The binder covers a surface of shikimate kinase from Mobiluncus mulieris where helices and loops present aromatic and aliphatic side chains, exposed backbone and a few charges.

Target: MMASHLALVSLPGAHLVDLARLLGERSGWPVIEVHEAADLLKADLTQPGIWVLPSNILETPVANRVEEFQVEGGRLIFVSMTWEDSWKAATAGMAPHESGLPWRATYRQLARERMRCLRKLADSEVSGNGTLAEVADRIEAEFGGKPV

Starting binder, an 85-residue minibinder: MKLKLTEEERREAIELAEKNLKKAGNDPAARAARKLLEKYEKGEITDEEIAKALFLALWAAGSDDWNHPITIRVLRKADEESAKQ

Structure prediction before any mutation:
């Protein structure tokens, strides 16, 4: 029986690579970083590991590739974060633009819609609150322990 | 009551938006940004539309270029012009 593959997705700014590296250290699974959504069109979806996906995976043809990953036994986890934490992480160097800006309100609308769509696409949702160790513990509890 | 960018700011903002759009796929924000930038080749794009295209490109790409100096300058200018209204 082939091992399950795990994929992580969130809003921009979630720093999922650090989480994936911790999971990889605990499990022995390689970490596979997908830097651009288009790279999924060419990826070997059968490669076992902890996949880190970019947040912009909801449109065809990339969305179809994510569904193929799931059909092949991969599990997609939405690691949730607030839109506000995403905004702060994405705009760390832009603090003066946070107050009174239409950009922040637009970011909120975009992020809330993306969260709704990611919840529908993902197989599971795990809170990203807390330390990386706490989040990793939640993921491991969801999937019953160690990689095969 | 118009946002006014220098020619250097316009060029840099457009280049940064295009860089990020290469990574953005078919995200609705990316499509909107590409439509705005089509107006640039026609000489029809406003500085407000350049700022909007840059914002949408950064969102669609999930980019670290939110911290880029031209991003900060352009979006700050757009915010200041909005506050005058």
């Amino acid at each position: 029986m082939m091992a399950s593959h795990l994929a992580l997705v969130s809003l921009p700014g979630a720093h999922l690579v650090d989480l994936a590296r911790l999971l990889g250290e605990r499990s022995g699974w390689p970490v596979i970083e997908v830097h651009e959504a288009a790279d999924l069109l060419k990826a070997d979806l059968t490669q076992p590991g902890i996949w880190v996906l970019p947040s912009n995976i909801l449109e065809t043809p990339v969305a179809n590739r994510v569904e193929e990953f799931q059909v092949e036994g991969g599990r997609l986890i939405f690691v949730s974060m607030t839109w506000e934490d995403s905004w702060k992480a994405a705009t760390a160097g832009m603090a003066p633009h946070e107050s009174g800006l239409p950009w922040r309100a637009t970011y909120r609308q975009l992020a809330r819609e993306r969260m709704r769509c990611l919840r529908k696409l993902a197989d599971s949702e795990v809170s990203g609150n807390g330390t990386l160790a706490e989040v990793a513990d939640r993921i491991e509890a969801e999937f019953g322990g160690k990689p095969v | 009551m118009k946002l006014k960018l220098t020619e250097e700011e316009r060029r840099e903002a457009i280049e940064l938006a295009e860089k990020n759009l290469k990574k953005a796929g078919n995200d609705p924000a990316a499509r909107a940004a590409r439509k705005l930038l089509e107006k640039y080749e026609k000489g029809e794009i406003t500085d407000e539309e350049i700022a909007k295209a840059l914002f949408l490109a950064l969102w669609a790409a999930g980019s670290d270029d939110w911290n880029h100096p031209i991003t900060i300058r352009v979006l700050r200018k757009a915010d200041e012009e909005s506050a005058k209204q």

All structures and binding outcomes here come from computer prediction, not measurement. Each variant modifies the working design, the best so far, and is compared with it.

## Variant 1: F55T

Binder F55, in helix 3, rests against target W103, T106 and Y107. Is F55T predicted to compromise binding?

Prediction: Yes, it does. The model cannot place the binder reliably. Small, polar threonine probably cannot replace a broad ring among these aromatics.

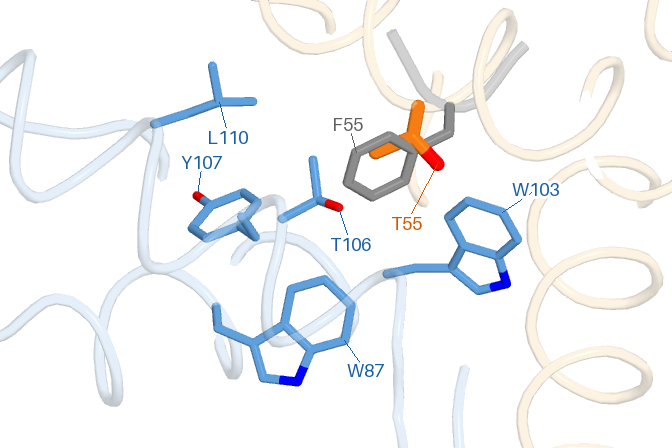
F55T beside target W87, W103 and Y107, with the old side chain gray, the new one orange and target residues blue. The close-ups each come from a single predicted structure, whose polar contacts are dashed; only those that persist from model to model count as bonds in the text.

## Variant 2: K23L and D27V

Binder K23, in helix 1, touches target E36, while loop residue D27 forms a salt bridge with target R114. Should K23L with D27V bind more tightly or more loosely?

Prediction: Neither; it binds about as well. L23 only grazes E36, and V27 trades the salt bridge for contact with target E59. New contacts, including binder F55 with target W87, may compensate.

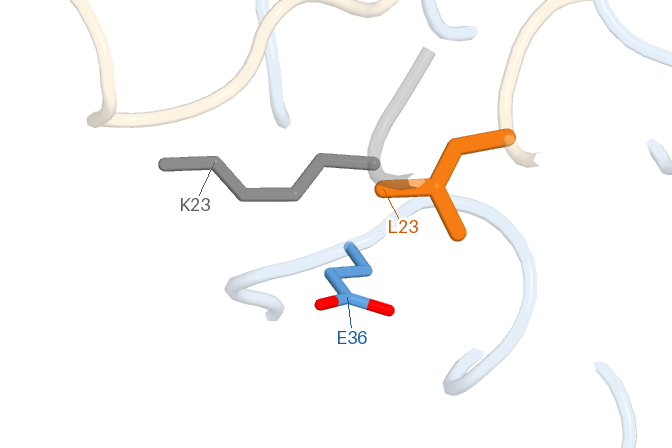
K23L beside target E36.

## Variant 3: F55L and A78L

Binder F55 lies among target aromatics, and A78, in helix 4, skims target W103. Do F55L and A78L weaken or strengthen the predicted grip?

Prediction: They weaken it greatly, leaving no dependable placement. Leucine may be a poor substitute for the ring, though crowding at 78 could also contribute.

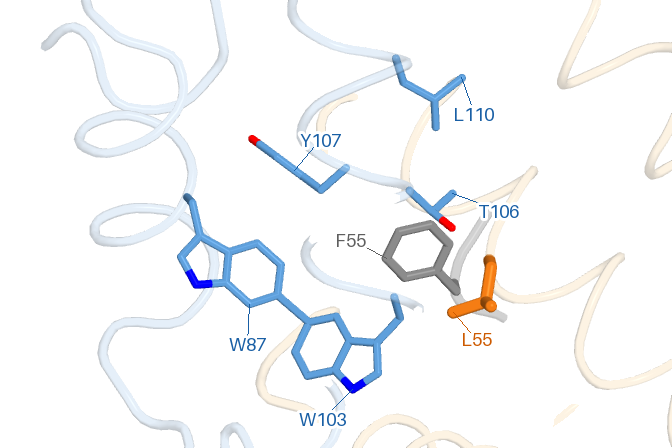
F55L near target W87, W103 and Y107.

## Variant 4: N67Y

Binder loop residue N67 hydrogen-bonds to the backbone of target G93. Would N67Y make a stronger or weaker candidate?

Prediction: Much stronger, it seems. Y67 bonds to the backbone of target A89 instead, while binder D79 gains target P96 and H97, and binder S82 meets target P102. Tyrosine's longer reach may help seat neighboring helix 4. N67Y joins the working design.

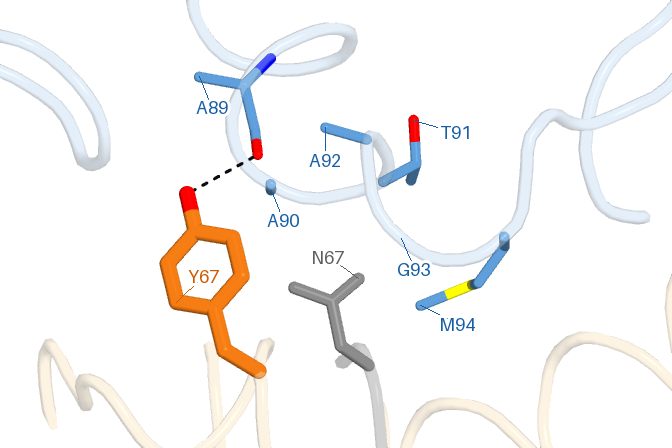
N67Y beside target A89 through M94.

## Variant 5: D27E and A78V

Binder D27 pairs with target R114 but lies near the like-charged target E59. Binder A78 now touches target W103. Are D27E and A78V worth making?

Prediction: Probably, yes; a gain in binding is expected. E27 keeps the salt bridge and adds a backbone hydrogen bond with E59, despite their like charges. V78 reaches target L101, P102 and W103, plausibly filling nonpolar space. Either could be responsible, and both are carried forward.

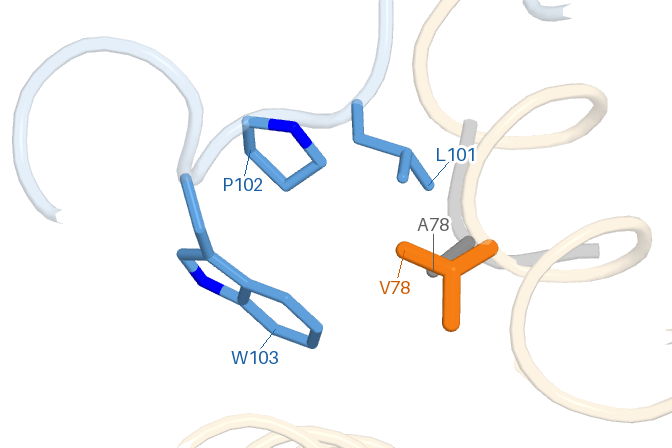
A78V beside target L101, P102 and W103.

## Variant 6: D65E and L75F

Binder loop residue D65 has no lasting target contact, and L75, in helix 4, touches target M94. Do D65E and L75F compromise predicted binding?

Prediction: No, they match the working design. E65 stays unengaged. F75 adds target L101 and W103, but binder D79 loses P96 and L101, perhaps canceling the gain.

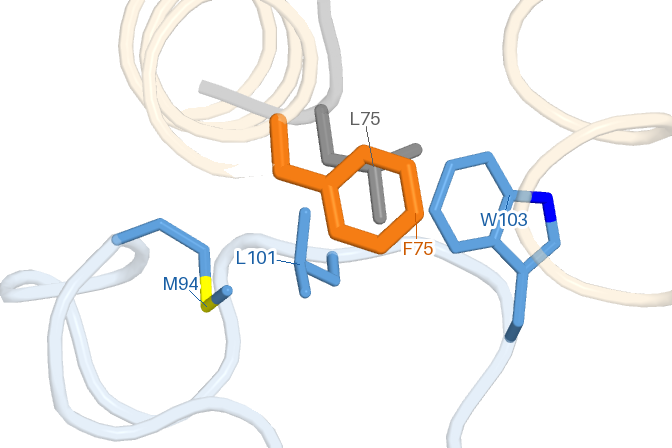
L75F beside target M94, L101 and W103.

## Variant 7: L75F

Binder L75 again starts against target M94. Should L75F alone bind more tightly or more loosely?

Prediction: Neither; it binds about as well. The ring again reaches L101 and W103, while binder F55 loses target W87 and D79 loses P96 and a bond to H97. Extra bulk seems to trade one contact for another, so L75 stays.

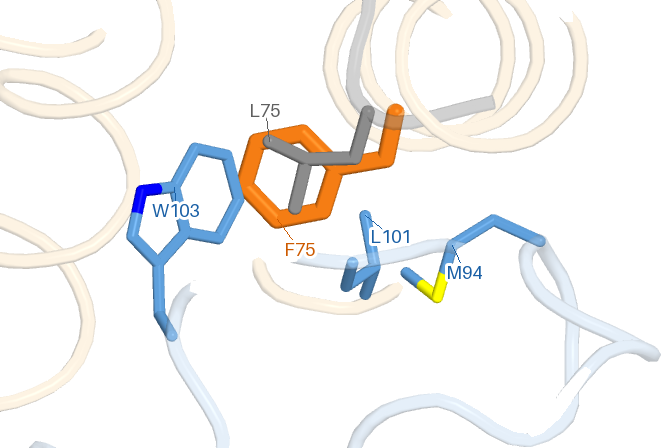
L75F with target M94, L101 and W103.

## Variant 8: A51L and F55S

Binder A51, in helix 3, touches target W103, and F55 now meets target W87, W103 and Y107. Do A51L and F55S weaken or strengthen the predicted grip?

Prediction: They weaken it sharply, and the binder's position becomes uncertain. Serine gives up the aromatic surface, and leucine may crowd W103.

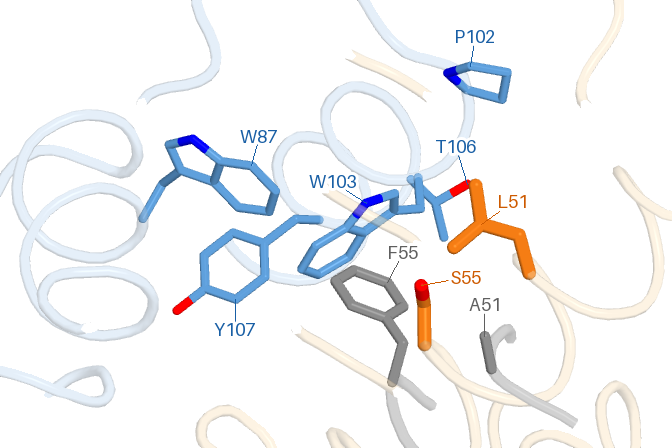
F55S and A51L near target W87, W103 and Y107.

## Variant 9: A61E and I72R

Binder A61, in helix 3, makes a backbone hydrogen bond with target N56. I72, in helix 4, lies against target G93. Would A61E with I72R be a stronger or weaker candidate?

Prediction: Much weaker, it seems. E61 keeps the bond, but R72 only brushes G93 and M94, and binder W66 and Y67 lose target A90 and A89. Either new charge may unsettle this region.

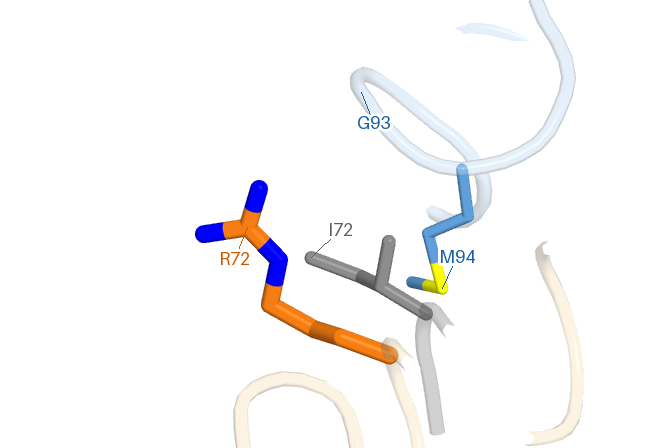
I72R beside target G93 and M94.

## Variant 10: Y67K

Binder Y67 hydrogen-bonds to the backbone of target A89. Is Y67K worth making?

Prediction: Probably not; binding is expected to fall. K67 finds no steady partner, and binder D79 loses target P96 and its bond to the H97 backbone. Flexible lysine probably cannot hold a donor in place as tyrosine does.

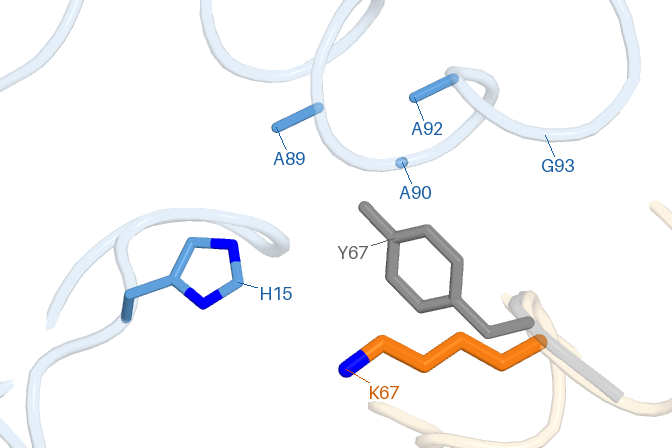
Y67K near target A89, A90 and G93.

## Variant 11: K23H and K52V

Binder K23 touches target E36, and K52, in helix 3, lies along target W103. Do K23H and K52V compromise predicted binding?

Prediction: Yes, severely. Yet H23 gains hydrogen bonds with target E36 and N56, and V52 still touches W103. Binder D79 loses target P96, but the contacts hardly explain so large a drop.

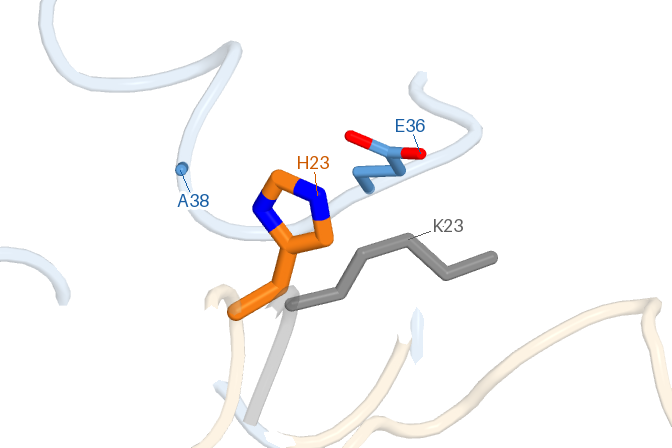
K23H beside target E36 and A38.

## Variant 12: G25T and D79N

Binder loop residue G25 grazes target E59. D79, in helix 4, touches target P96, H97, G100 and L101, hydrogen-bonding to H97's backbone and side chain. Should G25T with D79N bind more tightly or more loosely?

Prediction: More loosely. N79 bonds to the L101 backbone but loses P96 and H97. T25 touches E59, while binder N26 and E27 lose their backbone bonds with it. Losing either the carboxylate or glycine's flexibility could be the cause.

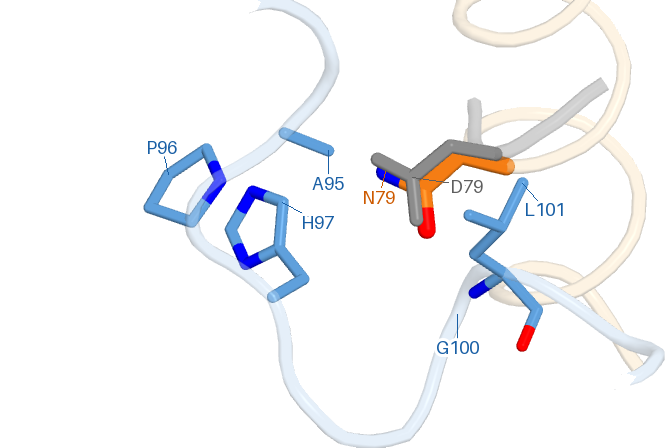
D79N near target P96, H97, G100 and L101.

## Variant 13: A29I

Binder A29, in helix 2, sits against target L110. Does A29I weaken or strengthen the predicted grip?

Prediction: It weakens it greatly. I29 still touches L110, and binder D79 loses target L101. The branched side chain may be too bulky, though the contacts alone do not show this.

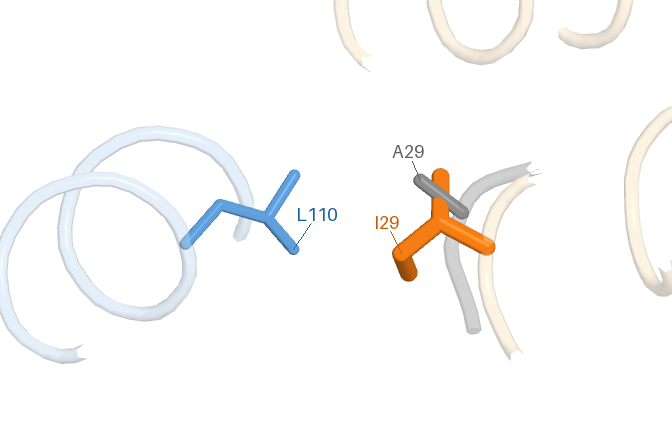
A29I beside target L110.

## Variant 14: A51N and I72L

Binder A51 touches target W103, and binder I72 touches target G93. Would A51N with I72L be a stronger or weaker candidate?

Prediction: Much weaker, it seems, with no trustworthy bound arrangement. Asparagine may be too large or polar beside W103, or leucine's shape may fit G93 poorly.

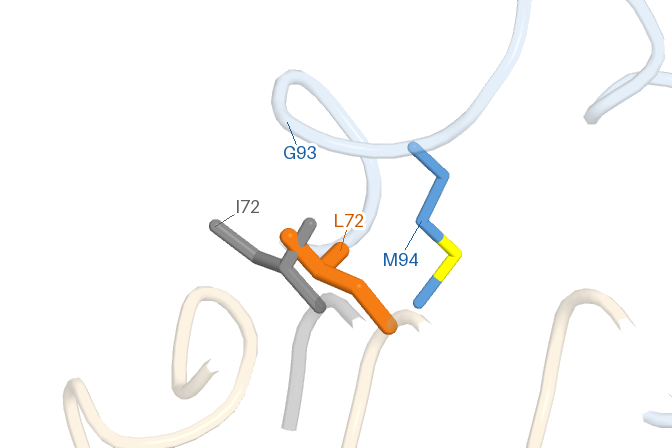
I72L near target G93 and M94.

## Variant 15: S82A

Binder S82, in helix 4, hydrogen-bonds to the backbone of target G100. Is S82A worth making?

Prediction: Not for binding; no real change is expected. A82 simply rests against G100, suggesting that this bond adds little. The working design keeps serine.

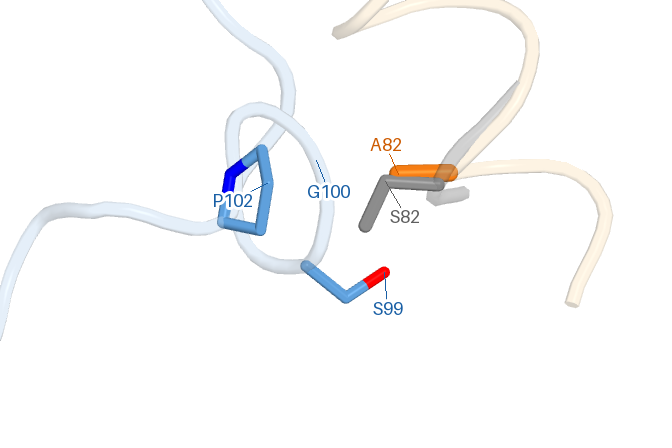
S82A near target S99, G100 and P102.

## Variant 16: F55I and E80D

Binder F55 contacts target W87, W103 and Y107, while E80, in helix 4, has no regular partner on the target. Do F55I and E80D compromise predicted binding?

Prediction: Yes, severely, and the binder has no reliable position. E80D may contribute, but every variant lacking F55 shares this result, suggesting that greasy character cannot replace the ring.

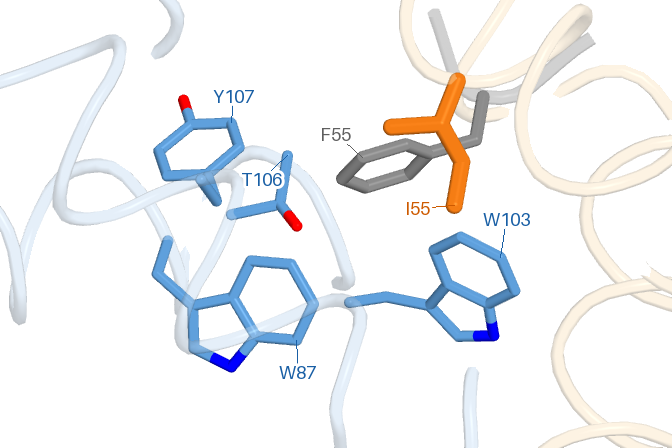
F55I near target W87, W103 and Y107.

## Variant 17: L56V

Binder L56, in helix 3, lightly touches target T106 and L110. Should L56V bind more tightly or more loosely?

Prediction: Far more loosely. V56 loses touch with the target, and binder A51 loses target W103, although binder L75 gains contacts. Valine is shorter and less suited to helices, so it may disturb helix 3.

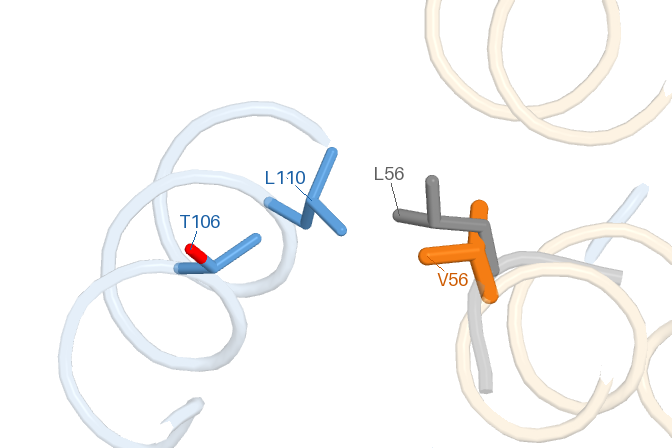
L56V near target T106 and L110.

## Variant 18: A24S and Y67F

Binder loop residue A24 makes no sustained target contact, and Y67 bonds to the backbone of target A89. Do A24S and Y67F weaken or strengthen the predicted grip?

Prediction: They weaken it. S24 remains unengaged, while F67 lies against target G93 without the A89 bond. The missing hydroxyl is the likelier cause, though it is not isolated here.

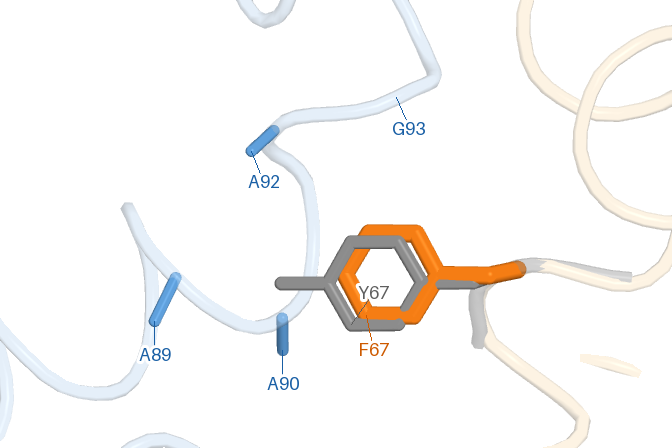
Y67F near target A89, A90 and G93.

## What this target wants

The best design is variant 5, carrying D27E, N67Y and A78V, and it is predicted to bind far better than the start.

Final binder: MKLKLTEEERREAIELAEKNLKKAGNEPAARAARKLLEKYEKGEITDEEIAKALFLALWAAGSDDWYHPITIRVLRKVDEESAKQ

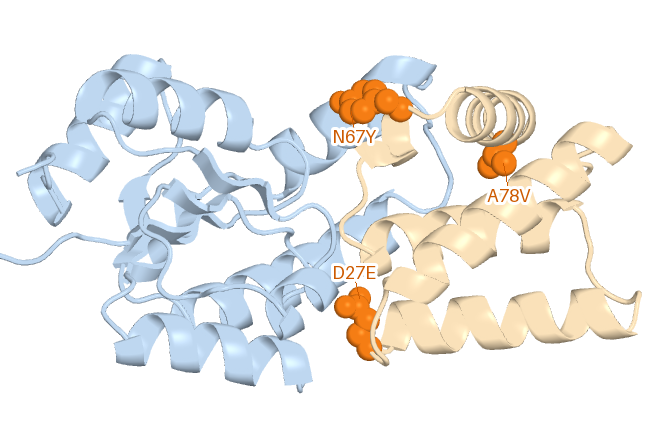
The final complex, with the target pale blue, the binder pale orange and changed side chains as orange spheres.

The predictions favor an aromatic center, with binder F55 against target W87, W103 and Y107. Binder W59 and W66 also meet Y107, although neither is varied. At 67 they favor tyrosine, probably because its hydroxyl reaches the target's A89 backbone.

Around this center, the favored design pairs binder E27 with target R114, fits V78 against target L101 through W103, and sets D79 beside target H97. Evidence for these comes from paired changes, as it does for keeping A51 and I72. Positions 75 and 82 tolerate the substitutions tried.

The predictions argue against removing the ring at 55, enlarging A29 to isoleucine or shortening L56 to valine. Added contacts alone do not guarantee better predicted binding.